# Side-chain replacements in a minibinder for gamma-soluble NSF attachment protein

The target is gamma-soluble NSF attachment protein from Endopterygota.

Target sequence: MSKIEEANEHIRQAEKALKLTFLKWRPDYEVAADEYSHAATCFRIAKSYAQCKDCLVKAADCYKQTKAWFHAAKSIEQALVICKEMGDLSEISKLAHSACSLFQQHGSPESGVTALDKAAKMLEATQPQQALELFKRAADIIMVGPAVLCHKSKQIITKI

Starting binder sequence: DEQLRWLRIVRRILRKIRRIRRRIDDDDDDDDDGEEGRRIIRALFQELMALIFRIERSSERED

Predicted complex (target, then binder):
């Protein structure tokens, strides 16, 4: 089975998991998210990056339905990397902000900062204004952390 | 290319802040080393924000 055929089979399974019948009262978002994630991996291997990105966004949407904020954020972060590989920088800032917000909902603001930093590095040479806005948000998140930002210390700076 | 150099400095400062904060969080930040780390972070953040302000001002001016 080719990787494209494998990916399409995973999509069919995801769509089946989301379909409602008289015996099934709600979509199975957990199964669908997993199947879309597998389809995305198959498309990435086949270098079908547009379809890979679409599957990753669909997986993230399914993860949001189950309040799996971390997995939704990781899916969006992977979509961010795929956009970079496509050479399509138009959505990188939007995806980075989305991933950051999802990581914050999970309670992992440090992971959000990592996503912003990764995206800003991708944009710094060609879209410096967007890169700067991502760094500003990252700095704001770091400074919101509890009490860590109001005290005196200088020996660590000297070492650095 | 000047903006790129400044952005890389911004990124480097941000990484230093993150590194120090992780050490403070790991050590539970209740001793003199934790207090020193927090003061250093505040100083680095002030430098970071000043640099960001200069980059924004420079970008508003056409060169």
């Amino acid at each position: 089975m080719s990787k494209i055929e494998e990916a399409n089979e995973h999509i069919r399974q995801a769509e089946k998991a989301l379909k409602l019948t008289f015996l099934k009262w709600r979509p199975d978002y957990e199964v669908a998210a997993d199947e879309y994630s597998h389809a995305a991996t198959c498309f990435r291997i086949a270098k079908s990056y547009a379809q890979c990105k679409d599957c990753l966004v669909k997986a993230a949407d399914c993860y949001k339905q189950t309040k799996a904020w971390f997995h939704a954020a990781k899916s969006i972060e992977q979509a961010l990397v795929i956009c970079k590989e496509m050479g399509d920088l138009s959505e990188i800032s939007k995806l980075a902000h989305s991933a950051c917000s999802l990581f914050q909902q999970h309670g992992s603001p440090e992971s959000g900062v990592t996503a912003l930093d990764k995206a800003a590095k991708m944009l710094e040479a060609t879209q410096p204004q967007q890169a700067l806005e991502l760094f500003k948000r990252a700095a704001d998140i770091i400074m919101v952390g509890p009490a860590v930002l109001c005290h005196k210390s200088k020996q660590i700076i000297t070492k650095i | 290319d000047e903006q790129l150099r400044w952005l890389r400095i911004v990124r480097r400062i941000l990484r230093k802040i993150r590194r120090i904060r992780r050490r403070i969080d790991d050590d539970d930040d209740d001793d003199d080393d934790g207090e020193e780390g927090r003061r250093i972070i505040r100083a680095l953040f002030q430098e970071l924000m000043a640099l960001i302000f200069r980059i924004e001002r420079s970008s508003e001016r056409e060169d």

All structures and outcomes here were predicted computationally, and none was tested by experiment.

## 1. I20L

I20L, in the binder's first helix, finished about level in the prediction with the parent sequence, meaning the best design so far. Neither isoleucine nor leucine made steady contact with the target here, so Ile20 stayed.

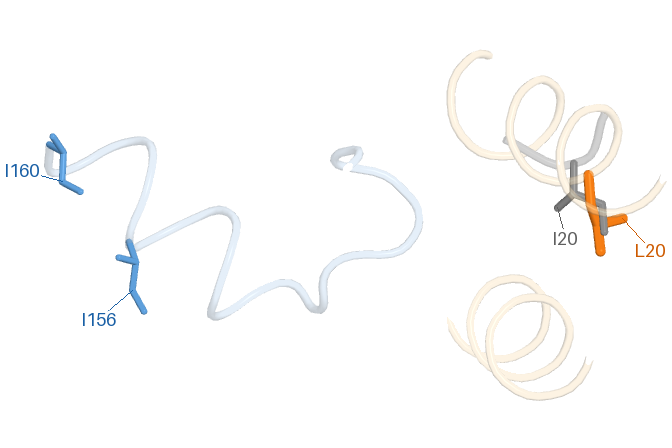
I20L near target Ile156 and Ile160, with the old side chain gray, the new one orange and target residues blue. These views use one predicted model apiece and draw its polar contacts as dashes; the text follows the consensus of the predictions, so the two can differ.

## 2. E35D

E35D, in the second helix, came out behind in the prediction. Neither acid touched the target steadily. Elsewhere, binder Leu7 lost contact with target Phe135, and binder Arg42 with target Cys150, though the link to the shorter side chain was unclear. Glu35 was kept.

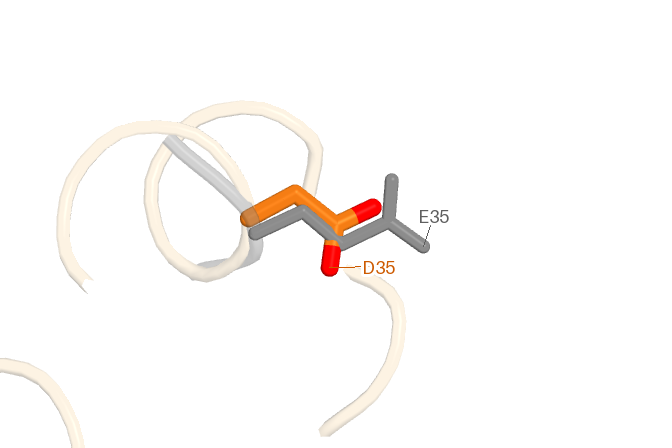
E35D, with the old binder overlaid on the new pose and no target residue near enough to draw.

## 3. S59L

With S59L, the variant came out far ahead and became the parent sequence. Serine, late in the second helix, had only grazed target Gln129, whereas leucine packed against both Pro128 and Gln129. The pose shifted, separating binder Arg21 and Arg42 from target Gly145 and Cys150, respectively. The larger, nonpolar side chain probably covered surface that serine could not reach.

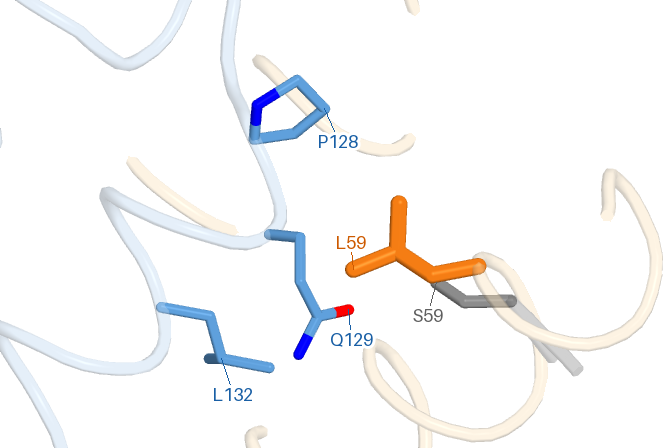
S59L beside target Pro128, Gln129 and Leu132.

## 4. D33E

The prediction was essentially unchanged by D33E. This second-helix replacement preserved the charge, and neither residue had a lasting contact with the target. It was not carried forward.

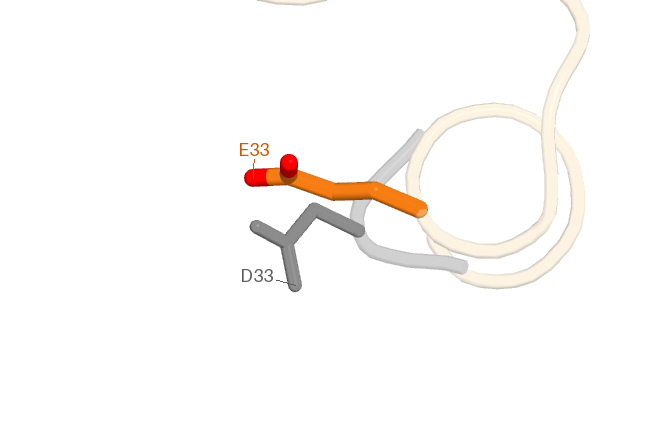
D33E, with no target residue close enough to show.

## 5. F45L

F45L put the variant behind the parent sequence. Phe45, in the second helix, had rested on target Ala139 and Met143; leucine kept Met143 but traded Ala139 for Ile142 and Val148. Binder Ile17 gained contact with target Ile142, and binder Arg21 and Arg38 with target Ala147, but Arg21 lost its hydrogen bond to the Ile142 backbone. The broad aromatic ring seemed to fit this nonpolar patch better, and it stayed.

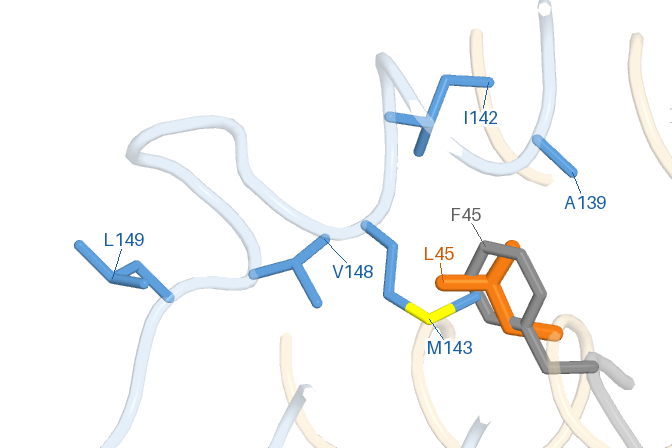
F45L among target Ala139, Ile142, Met143, Val148 and Leu149.

## 6. R21A

R21A came out roughly even and was not adopted. The first-helix arginine had formed a salt bridge with target Glu110 and a hydrogen bond to the Ile142 backbone, while alanine merely brushed Ile142 and Ala147.

As the pose shifted, binder Leu14, Ile17 and Ile24 gained packing on target Ala138, Ile142 and Ala147, respectively. Binder Arg11 lost packing on target Asp117, and binder Arg18 its hydrogen bond to the target's Glu110 backbone. The new nonpolar contacts may have offset the losses.

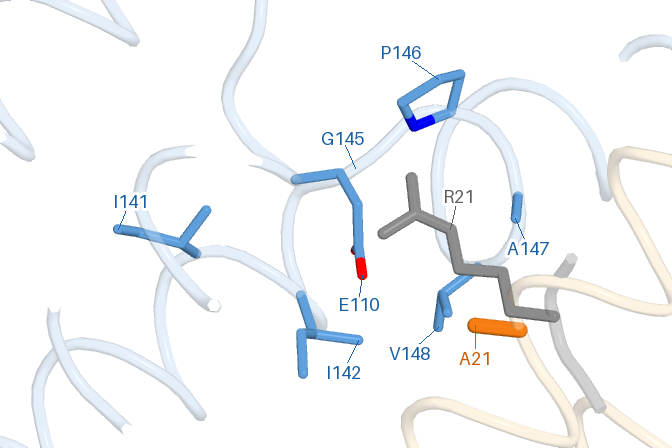
R21A near target Glu110, Ile142 and Ala147.

## 7. E56R

The E56R variant fell far behind in the prediction. Glu56, in the second helix, had packed on target Leu132 and paired with Lys136, despite lying near the similarly charged Glu133. Arginine paired with Glu133 instead and gave up the other two contacts. Packing of binder Leu4 on target Ala125 and binder Arg11 on target Asp117 also disappeared. The original arrangement apparently outweighed relief of the charge repulsion, and Glu56 remained.

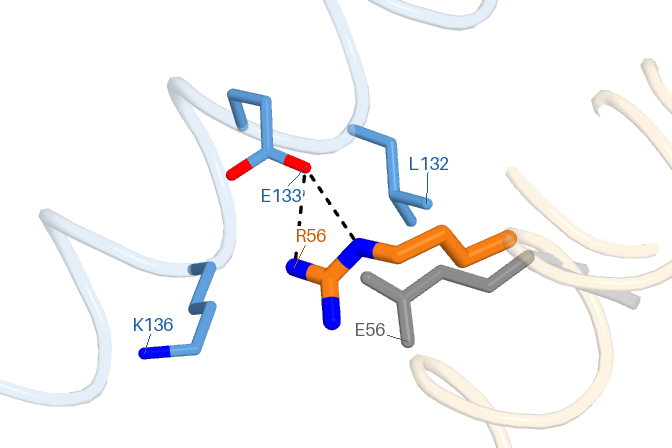
E56R beside target Leu132, Glu133 and Lys136.

## 8. I52K

I52K came out far behind and was dropped. Ile52, in the second helix, had packed against target Leu132 and Lys136; with lysine, the binder could not be placed reliably. A positive charge was probably unwelcome between a nonpolar leucine and another lysine.

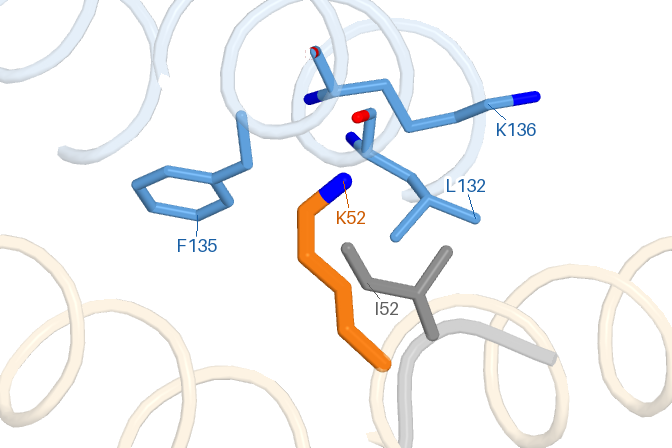
I52K overlaid on the earlier pose, with target Leu132, Phe135 and Lys136.

## 9. I52M and E56P

Together, I52M and E56P left the variant far behind, and neither was kept. Both original residues had contacted target Leu132 and Lys136, but the variant had no dependable pose. Proline disrupts helices and cannot form a salt bridge, making it a plausible cause, although the two effects could not be separated.

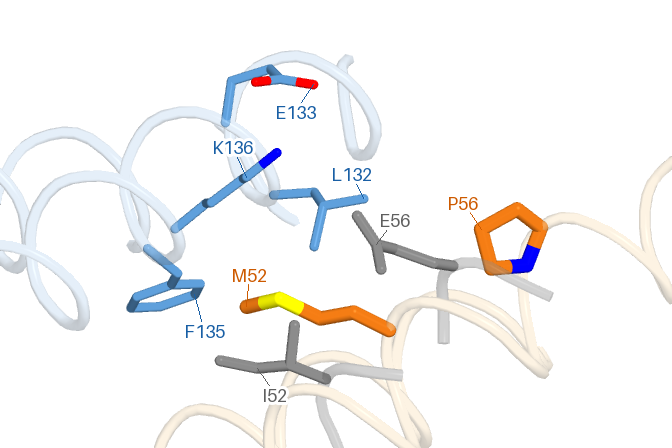
I52M and E56P near target Leu132, Glu133, Phe135 and Lys136.

## 10. L4E

The prediction put L4E far behind the parent sequence. Leu4, early in the first helix, had lain against target Glu124 and Ala125. With glutamate, the binder's placement became uncertain, perhaps because nonpolar packing was exchanged for a negative charge beside Glu124. Leu4 was retained.

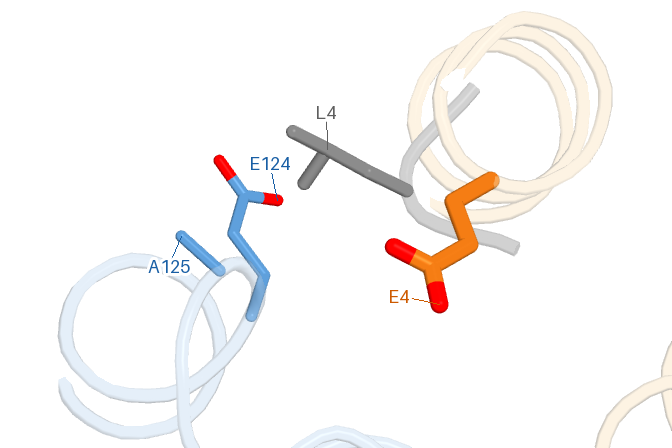
L4E superimposed on the earlier pose, beside target Glu124 and Ala125.

## 11. L14R and E56Q

Combining L14R with E56Q sent the variant far behind, and both were discarded. Leu14, in the first helix, had packed on target Ala139 and Ile142, and Glu56 had paired with target Lys136. No trustworthy pose emerged. Placing a charge on a nonpolar patch, neutralizing the acid, or both could have been responsible.

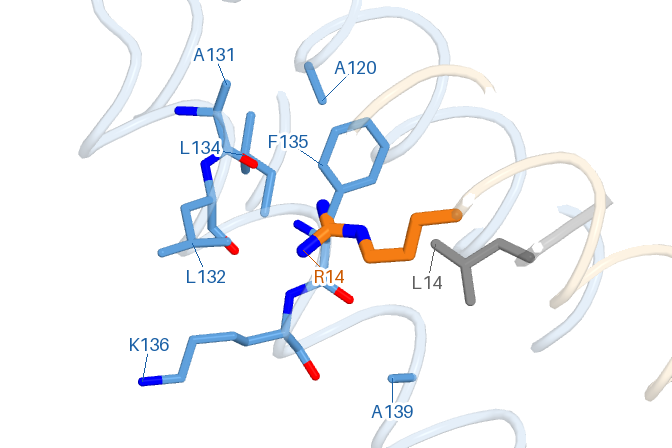
L14R overlaid on the earlier pose, near target Leu132, Phe135, Lys136 and Ala139.

## 12. R8E

R8E came out far behind. Arg8, in the first helix, had formed a salt bridge with target Glu124, whereas glutamate found no steady partner. Binder Arg11 also lost packing on target Lys121, while binder Arg21 regained target Gly145. Reversing the charge likely turned attraction into repulsion, and Arg8 stayed.

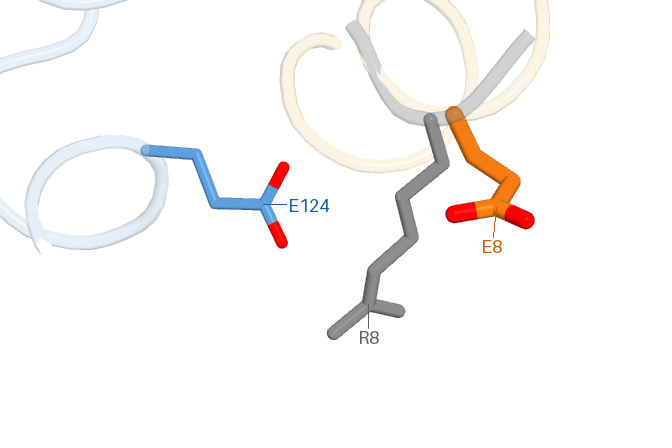
R8E opposite target Glu124.

## 13. E56D

With E56D, the variant came out behind. Aspartate preserved the packing on target Leu132 and the salt bridge to Lys136, and no longer sat close to Glu133, so the contacts did not explain the setback. Its shorter reach or lower helix propensity may have mattered. The parent sequence kept glutamate.

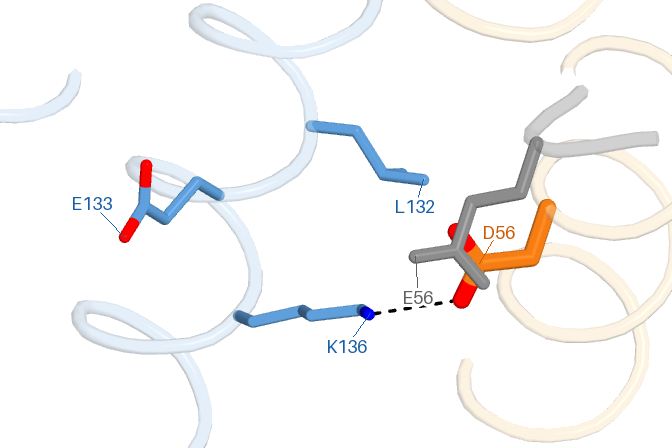
E56D with target Leu132, Glu133 and Lys136.

## 14. R11I

R11I finished far behind and was set aside. Arg11, in the first helix, had packed along target Asp117, Lys121 and Phe135 and formed a salt bridge with Asp117, despite the nearby positive charge of Lys121. The isoleucine variant gave no reliable pose, probably because a short, branched side chain offered neither the reach nor the charge.

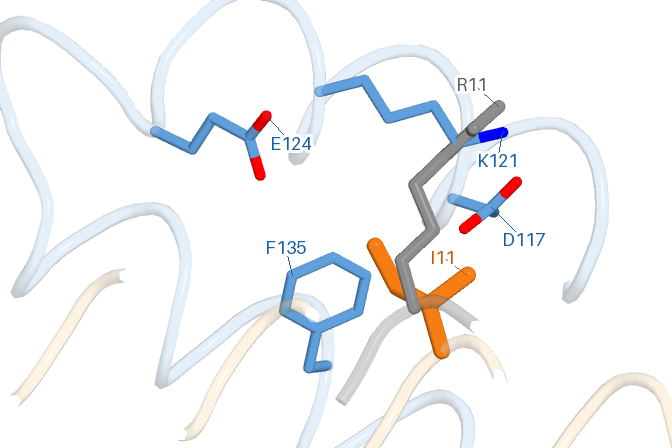
R11I near target Asp117, Lys121, Glu124 and Phe135.

## 15. Q3I

Q3I came out ahead in the prediction and joined the parent sequence. At the start of the first helix, glutamine and isoleucine each touched target Pro128 only lightly, so the contacts left the gain unexplained.

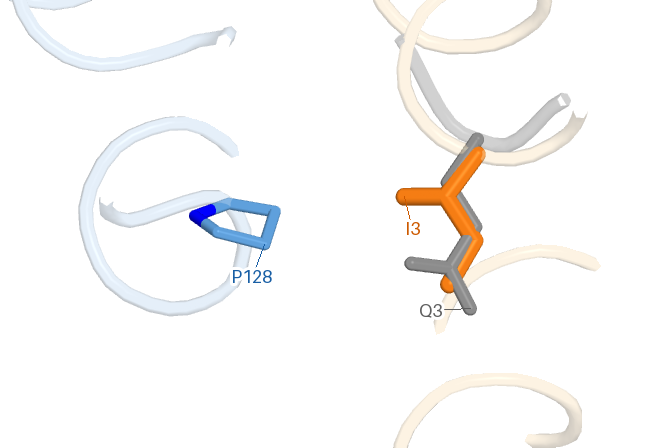
Q3I beside target Pro128.

## 16. R15H and I52F

The pairing of R15H and I52F moved the variant ahead, and both were carried forward. In the first helix, Arg15 had scarcely reached target Asp117, whereas histidine formed a hydrogen bond with it. In the second, Phe52 kept isoleucine's contacts with target Leu132 and Lys136 and added Phe135 and Ala139. Either the hydrogen bond or the wider nonpolar coverage could have helped, since neither replacement was tried alone.

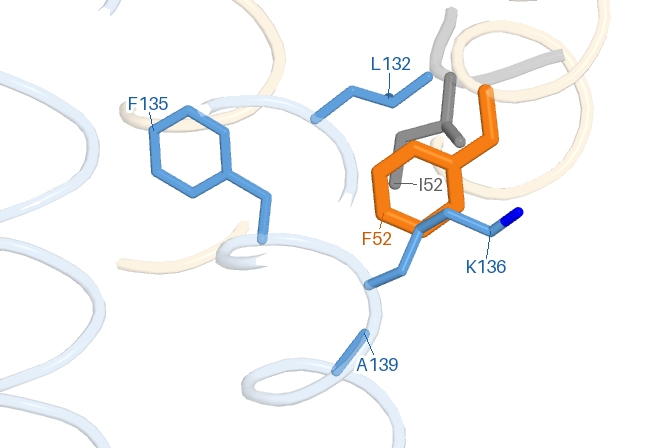
I52F against target Leu132, Phe135, Lys136 and Ala139.

## 17. R11K and R18W

R11K with R18W, both in the first helix, came out far behind and was not adopted. Lys11 still packed on target Lys121 and Phe135 but lost Asp117, salt bridge included. Trp18 packed on target Val113, Thr114 and Ile142, but lacked arginine's salt bridge to Glu110 and its hydrogen bonds to Thr114 and the Glu110 backbone.

Binder Leu14 and Ile24 gained packing on target Ile142 and Ala147, respectively. This apparently could not make up for the lost polar contacts, though each replacement's share remained unknown.

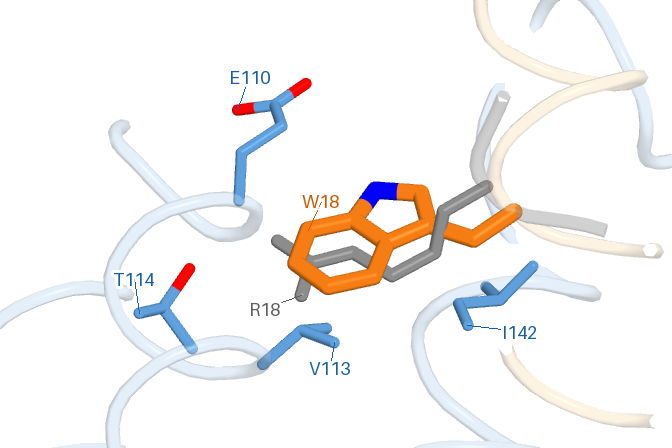
R18W near target Glu110, Val113, Thr114 and Ile142.

## What this target wants from a binder

The best design came from variant 16 and carried Q3I, R15H, I52F and S59L. It came out far ahead of the starting binder, with a confidently predicted interface.

Final binder sequence: DEILRWLRIVRRILHKIRRIRRRIDDDDDDDDDGEEGRRIIRALFQELMALFFRIERSLERED

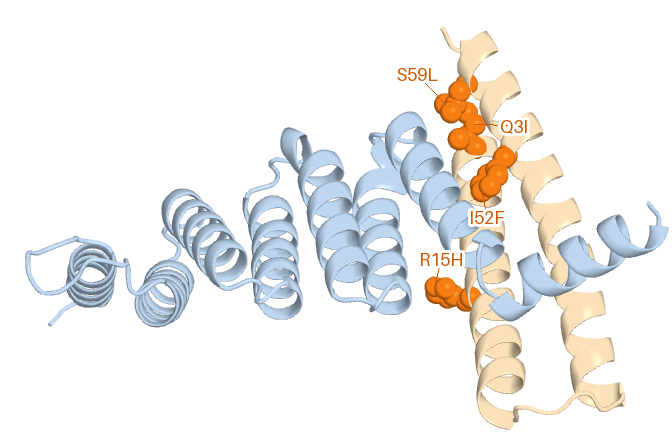
The final complex, with the target pale blue, the binder pale orange and side chains that differ from the start as orange spheres.

The predictions favored nonpolar coverage of the target helix running from Pro128 to Met143. Binder Leu7, Val10, Leu14, Phe45, Phe52 and Ile55 supplied much of it, with Leu4 against target Glu124 and Ala125. The clearest gain came from binder Leu59 reaching target Pro128 and Gln129. Phenylalanine was preferred to leucine at binder position 45, and isoleucine to glutamine at 3, while Phe52 and His15 were supported only as a pair.

Around this surface, the predictions favored long, complementary charged side chains: binder Arg8 for target Glu124, Arg11 for Asp117, and Glu56 for Lys136. Binder Arg18 also bridged to target Glu110 but was never changed alone. The polar contacts of binder Arg21 appeared dispensable.

The predictions argued against glutamate at binder position 4, lysine at 52, charge reversal at 8 or 56, and shorter side chains such as isoleucine at 11 or aspartate at 56. Conservative replacements at positions without steady target contact brought no predicted benefit, and at position 35 even such a small change carried a cost.